Binder edits against a GNAT family protein from Arcanobacterium

The target was a predicted N-acyltransferase of the GNAT family from Arcanobacterium, possibly one domain of the full protein. The site comprised its N-terminal strand and a neighbouring helix. No experiment stands behind the structures or binding outcomes described here; all were computed.

Target sequence: MTVIKHLSGADDLSSVLALRLEVFVCEQNVPVELEKDQRDTASGTFHVAVLDDEQRVIGTGRIFRDDDGRVHIGRVVVKREFRGGGIGEAVMSELAGLALSEFSSQGMVTIYLFAQRAAIGFYERLGYVIESDDIVLDAGIEHKLMSRVLSVCEFQRQ

Starting 70-residue minibinder: RLLEMTEEEARRAFMRVMREVVRERGAELLSVEVEPLEDQYIFKGYLSDGSILKASVDDKRLVESVYKPR

Here is the predicted structure of the unmutated complex.
Amino acid sequence: MTVIKHLSGADDLSSVLALRLEVFVCEQNVPVELEKDQRDTASGTFHVAVLDDEQRVIGTGRIFRDDDGRVHIGRVVVKREFRGGGIGEAVMSELAGLALSEFSSQGMVTIYLFAQRAAIGFYERLGYVIESDDIVLDAGIEHKLMSRVLSVCEFQRQ
Amino acid sequence: RLLEMTEEEARRAFMRVMREVVRERGAELLSVEVEPLEDQYIFKGYLSDGSILKASVDDKRLVESVYKPR
Repeated sequence: MTVIKHLSGADDLSSVLALRLEVFVCEQNVPVELEKDQRDTASGTFHVAVLDDEQRVIGTGRIFRDDDGRVHIGRVVVKREFRGGGIGEAVMSELAGLALSEFSSQGMVTIYLFAQRAAIGFYERLGYVIESDDIVLDAGIEHKLMSRVLSVCEFQRQ
Repeated sequence: RLLEMTEEEARRAFMRVMREVVRERGAELLSVEVEPLEDQYIFKGYLSDGSILKASVDDKRLVESVYKPR
């Protein structure tokens, strides 16, 4: 049985941040000062942590409303050994649920994210679409803006 | 029913998580509530520090959060 934690910016994020450091900083060579920001602990930021059988965080992501009023998912990572096993999909599903519960208006929410080139296919399979062909560089890595419109009705199972 | 697991099986999964939360927080579990639904069980554990552990449990996963009520 998979255990998933929902965390707010006020909760202890040490295990979440440790996984992000491992993947973004150590594996992808993102400068550490760019990885951590004040958004993590801000009011209205939520985190998801997927745990293994030993209670270690093996997948995480965050969701928040940005300064433009857009709902953004970011910092989505899966520990290297656990990739391809549905952990990323579980993170995204829980963040979509949080988007509806915490950020929707009249049962609707538009979710935005910046996808690394290699991850575009993953997000497309989850119903995200490319908003623009523009390439945005973040820490030297190419990204494209993607979005998904979600409603309470669409979130019902078959 | 959309669930194969029983309420007792779901309660055991919840209590495993609760033991970790109680240990980490240095709190005591005061009471537990359960709401069975067609596709999941919703548990709430009330802790001595005023926090509530809420968990939804189905055949595949347990999703939990800890919060303080208003």

The binder's fourth strand lay alongside the target's first, with Lys60, Leu62 and Glu64 making backbone hydrogen bonds to target Thr2, Ile4 and His6. Each round edited the current lead, initially this design, and was compared with it.

In round 1, given valine in place of Leu2 and isoleucine in place of Val57, the model expected essentially unaltered binding. Position 2 made no lasting contact, and the slightly larger Ile57, in the third strand, met target Met1 as valine had. Binder Leu62 gained contact with Met1, while Ala13 and Val17 lost touch with the target. The lead was unchanged.

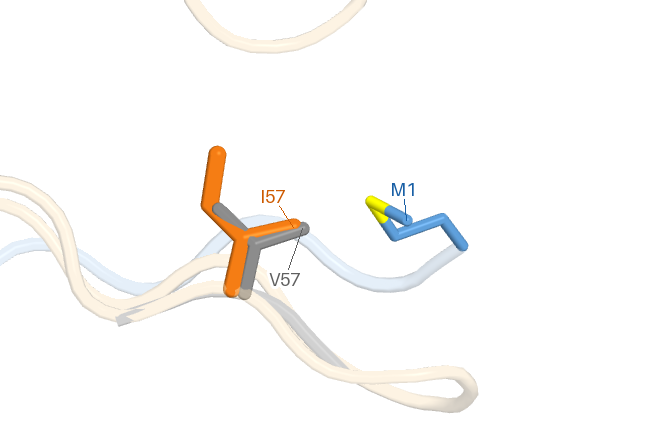
Isoleucine in place of Val57 beside target Met1, with the old side chain gray, the new one orange and target residues blue. These views use one predicted model apiece and draw its polar contacts as dashes; the text counts only contacts that most of the models share.

In round 2, swapping in leucine in place of Glu24 and serine in place of Glu64 left a predicted weaker binder. Glu64 had rested against target Lys5, which Glu24, in the first helix, only grazed. Removing both acids near this lysine may have mattered, but the variant could not be placed reliably.

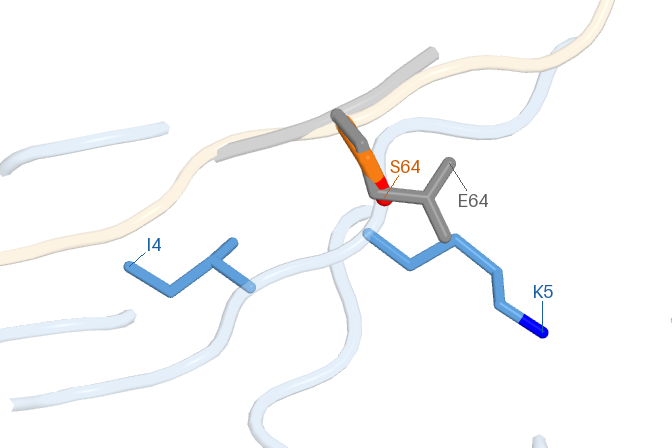
Serine in place of Glu64, with target Ile4 and Lys5.

Round 3 introduced tyrosine in place of Arg61, threonine in place of Val63 and glutamate in place of Val66, producing a large predicted loss in binding. Arg61 had touched target Thr2 and formed a salt bridge with Glu94, while Val63 had nestled against Ile4, His6 and Glu94. Val66 had only brushed target Asp11. A hydroxyl in the snug position 63, or an acid near Asp11, could have been costly, though no dependable complex emerged to tell.

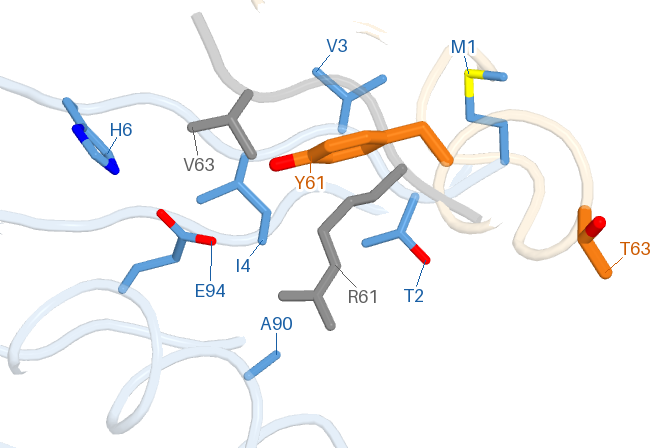
Tyrosine in place of Arg61 and threonine in place of Val63, overlaid on the earlier pose near target Thr2, Ile4, His6 and Glu94.

When round 4 applied phenylalanine in place of Glu24, proline in place of Arg61 and aspartate in place of Glu64, predicted binding went down sharply. The binding mode became uncertain. Proline cannot form the salt bridge and fits poorly within a strand, so it plausibly disturbed the pairing, although it was not tested alone.

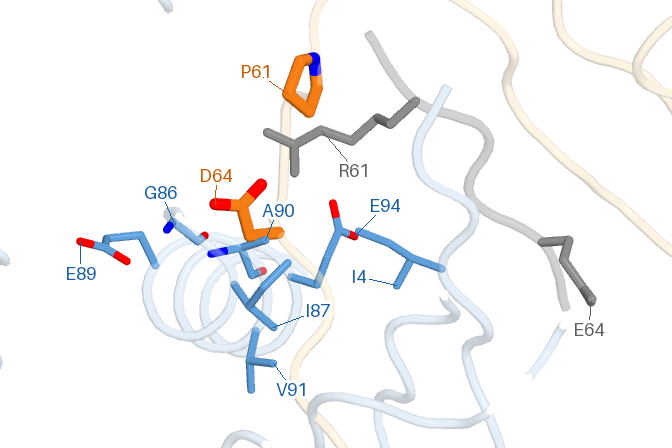
Aspartate in place of Glu64 and proline in place of Arg61, overlaid on the earlier pose near target Ile4, Ala90 and Glu94.

In round 5, phenylalanine in place of Leu2 with threonine in place of Glu64 was neither a clear gain nor a loss in predicted binding. Position 2 again stayed clear of the target. Thr64, a good strand former, gave up the Lys5 contact but kept the backbone bonds to Ile4 and His6, and binder Glu20 picked up target Gln55. An acid at 64 thus appeared dispensable. The starting design remained the lead.

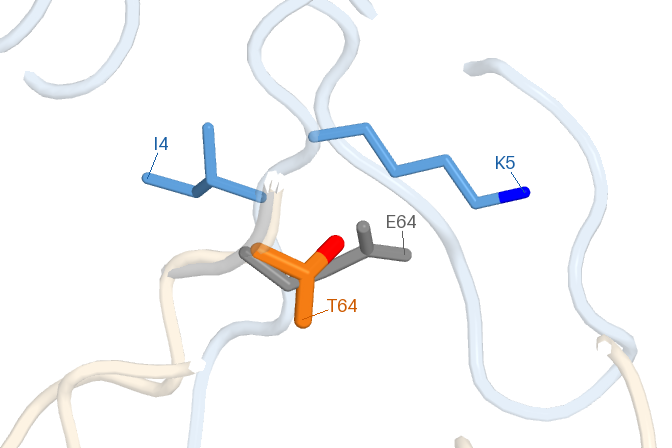
Threonine in place of Glu64, with target Ile4 and Lys5.

Given alanine in place of Glu24 and glutamine in place of Leu62 in round 6, the model expected greatly diminished binding. Leu62 had covered target Val3 from the middle of the paired strand. A polar amide may suit that hydrophobic spot poorly, but the variant's position was unresolved.

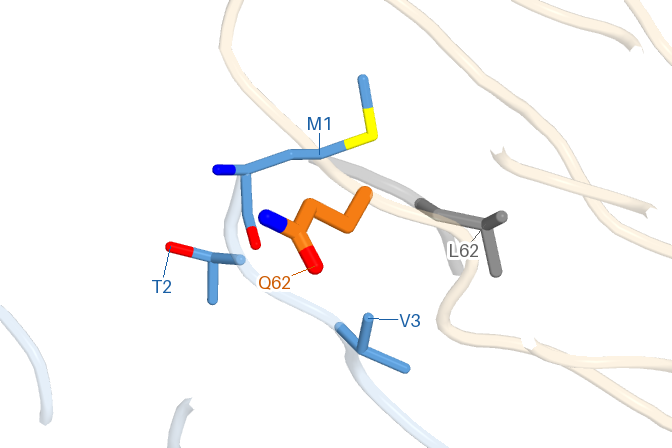
Glutamine in place of Leu62, overlaid on the earlier pose near target Met1, Thr2 and Val3.

Swapping in asparagine in place of Asp39 and phenylalanine in place of Lys60 in round 7 gave a binder predicted to be weaker, with no trustworthy placement. Both were loop residues. Asp39 had no regular target partner and Lys60 bonded to Thr2 only through its backbone, so the contacts did not explain the loss.

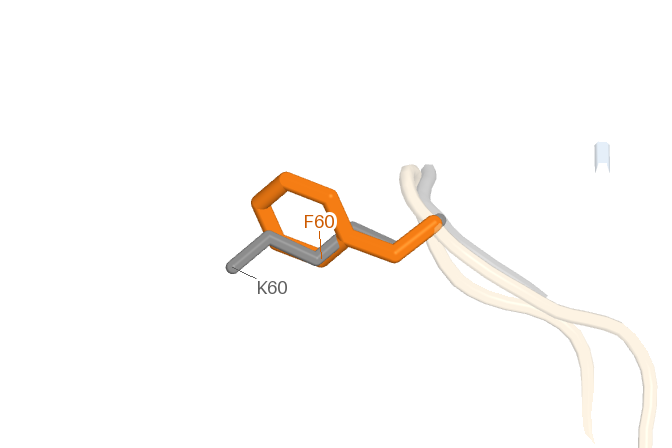
Phenylalanine in place of Lys60, with no target residue close enough to draw.

Round 8 introduced aspartate in place of Ala13, methionine in place of Glu24 and glutamate in place of Lys60, and produced a large loss in modelled binding. Ala13, in the first helix, had touched target Met1. A charge beside that greasy side chain was one possible cause, though the complex was too uncertain to inspect.

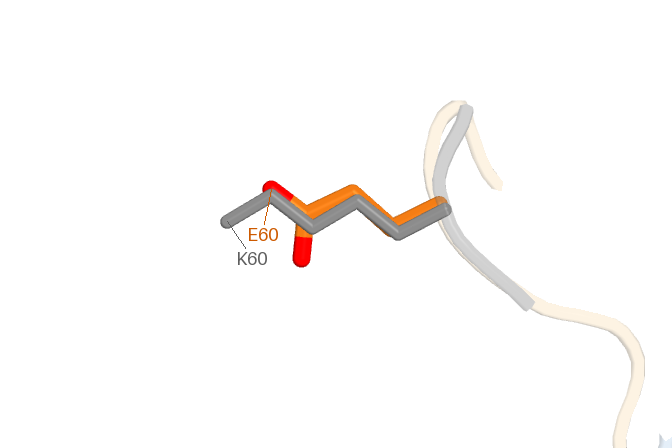
Glutamate in place of Lys60, with no target residue close enough to draw.

With tyrosine in place of Arg61 and methionine in place of Glu64 applied in round 9, predicted binding went up substantially. Tyr61 gave up the Glu94 salt bridge but lay against target Thr2, Ile4 and Ala90, bridging strand and helix. Met64 kept the backbone bonds and the Lys5 contact and also reached Val3, while binder Leu62 gained Met1. Broader nonpolar burial probably outweighed the lost charge pair, which also suggested that tyrosine alone had not caused the loss in round 3. This variant became the current lead.

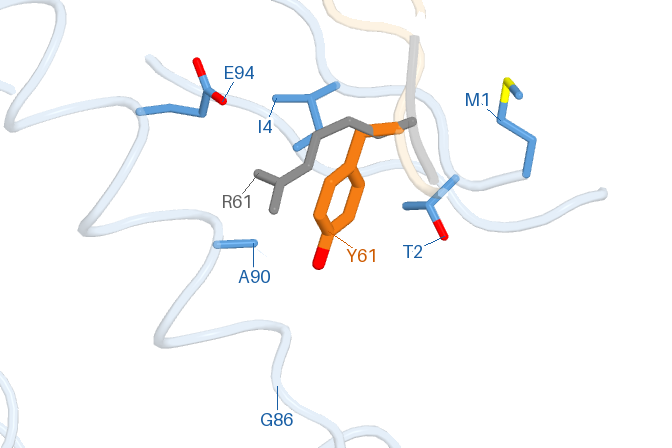
Tyrosine in place of Arg61, with target Thr2, Ile4, Ala90 and Glu94.

In round 10, glutamate in place of Ala13 with phenylalanine in place of Leu62 was a large step backward in predicted binding. Leu62 had fitted against target Met1 and Val3, with Ala13 at the fringe of Met1. A bulky ring or a nearby charge may have disrupted this cluster; no reliable arrangement was found.

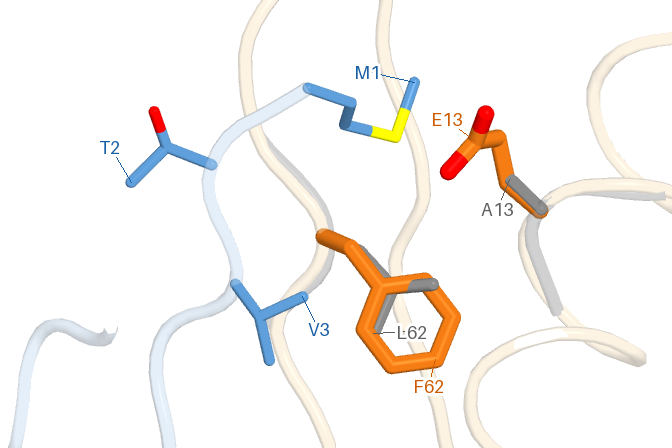
Phenylalanine in place of Leu62 and glutamate in place of Ala13, overlaid on the earlier pose near target Met1, Thr2 and Val3.

Given tryptophan in place of Val57, valine in place of Lys60 and valine in place of Tyr61 in round 11, the model expected much poorer binding and could not settle on a complex. Tryptophan may have crowded target Met1, where valine and isoleucine had fitted, while Val61 offered less surface than the ring.

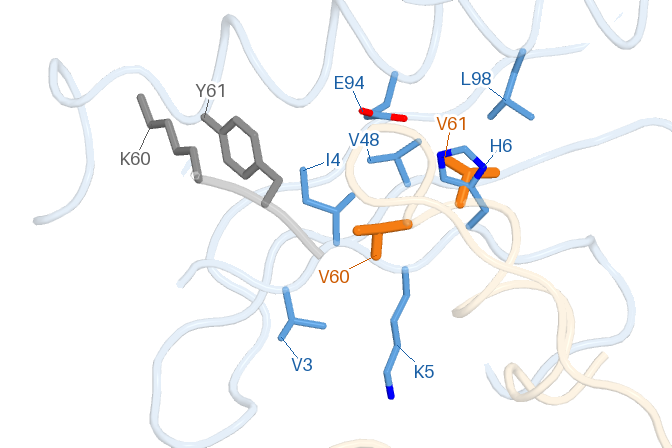
Valine in place of both Tyr61 and Lys60, overlaid on the earlier pose near target Ile4, His6 and Glu94.

In round 12, swapping in tyrosine in place of Ser56 and valine in place of Tyr61 left a far weaker predicted binder. Position 56, in the third strand, made no persistent contact before or after. Val61 still met target Thr2 and Ile4 but fell short of Ala90, and binder Leu62 lost Met1. This pointed to the ring's reach toward the helix as valuable.

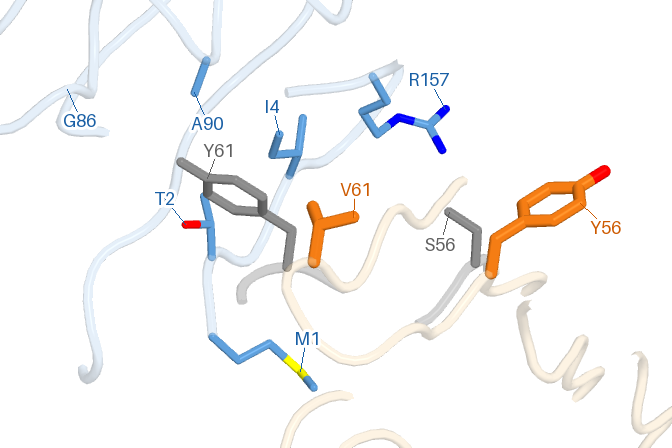
Valine in place of Tyr61 and tyrosine in place of Ser56, with target Thr2, Ile4, Ala90 and Arg157.

Round 13 introduced glycine in place of Gln40 and glutamate in place of Met64, producing a loss in predicted binding. The restored glutamate kept the backbone bonds and the Lys5 contact but missed target Val3. That supported a role for methionine's nonpolar chain, although glycine, away from the interface, might also have loosened the second strand.

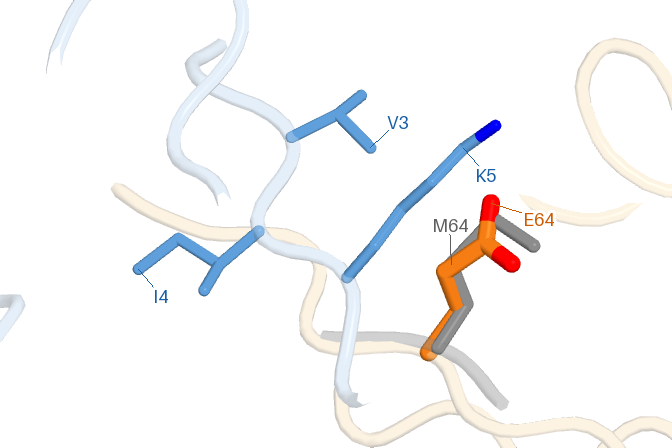
Glutamate in place of Met64, with target Val3, Ile4 and Lys5.

When round 14 applied tryptophan in place of Ser56 and threonine in place of Leu62, predicted binding stayed about flat. Thr62 retained its backbone bonds but lost target Met1 and Val3, and binder Met5 also lost Met1. Trp56 newly reached target His6 and Arg157, perhaps compensating. Neither edit was carried forward.

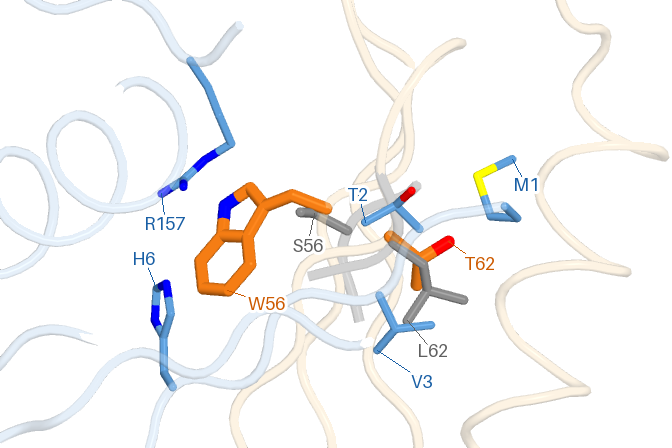
Threonine in place of Leu62 and tryptophan in place of Ser56, with target Met1, Val3, His6 and Arg157.

In round 15, glutamate in place of Tyr61, asparagine in place of Leu62 and isoleucine in place of Met64 were together a major step backward in computed binding. No credible docking remained. The edits replaced three side chains that had covered the target's first strand, and may also have set an acid near target Glu94.

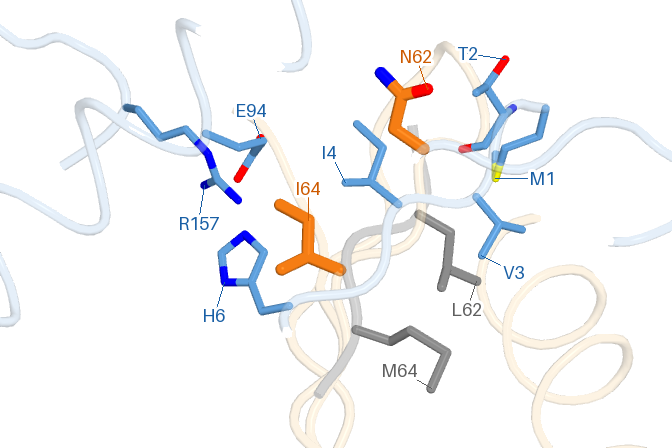
Isoleucine in place of Met64 and asparagine in place of Leu62, overlaid on the earlier pose near target Met1, Val3 and Ile4.

Given aspartate in place of Glu20, arginine in place of Lys54 and asparagine in place of Asp58 in round 16, the model expected improved binding. Positions 20 (first helix) and 54 (third strand) had no consistent target contact before or after, and loop position 58 still only skimmed Met1. The contacts did not account for the gain. This variant became the current lead.

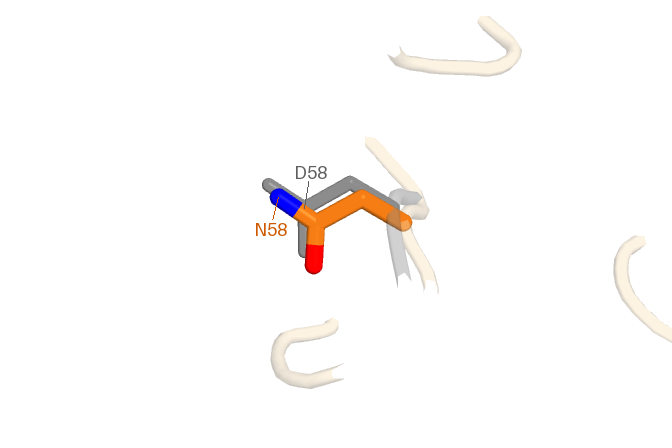
Asparagine in place of Asp58, with no target residue close enough to draw.

The best design overall was that of round 16, carrying Asp20, Arg54, Asn58, Tyr61 and Met64. It had a confidently modelled interface and was predicted to bind far better than the start.

Final sequence: RLLEMTEEEARRAFMRVMRDVVRERGAELLSVEVEPLEDQYIFKGYLSDGSILRASVNDKYLVMSVYKPR

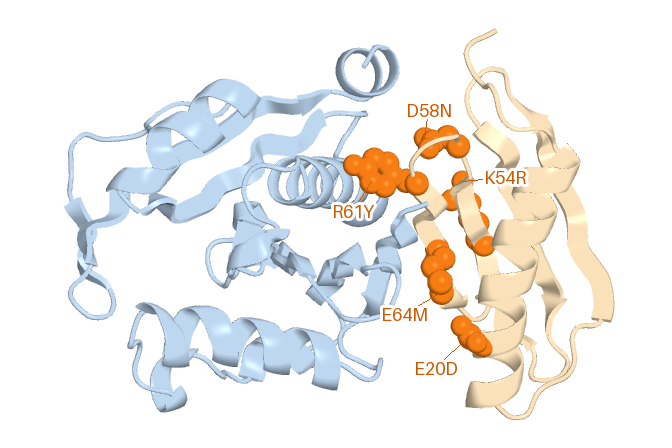
The whole final complex, with the target pale blue, the binder pale orange and side chains that differ from the start as orange spheres.

The predictions favored a binder strand paired with target Thr2, Ile4 and His6 through the backbone of positions 60, 62 and 64, and lined with largely nonpolar side chains. These were tyrosine at 61 to span Ile4 and Ala90, leucine at 62 over Met1 and Val3, valine at 63 against Ile4, His6 and Glu94, and methionine at 64 across Val3 and Lys5. Binder Met5 and a modest aliphatic residue at 57 further enclosed target Met1. The salt bridge to Glu94 was not required. The predictions disfavored variants with valine, proline or glutamate at 61, an amide or aromatic ring at 62, an acid at 13, tryptophan at 57 or a replacement for Lys60, though each of these was tested only alongside other edits.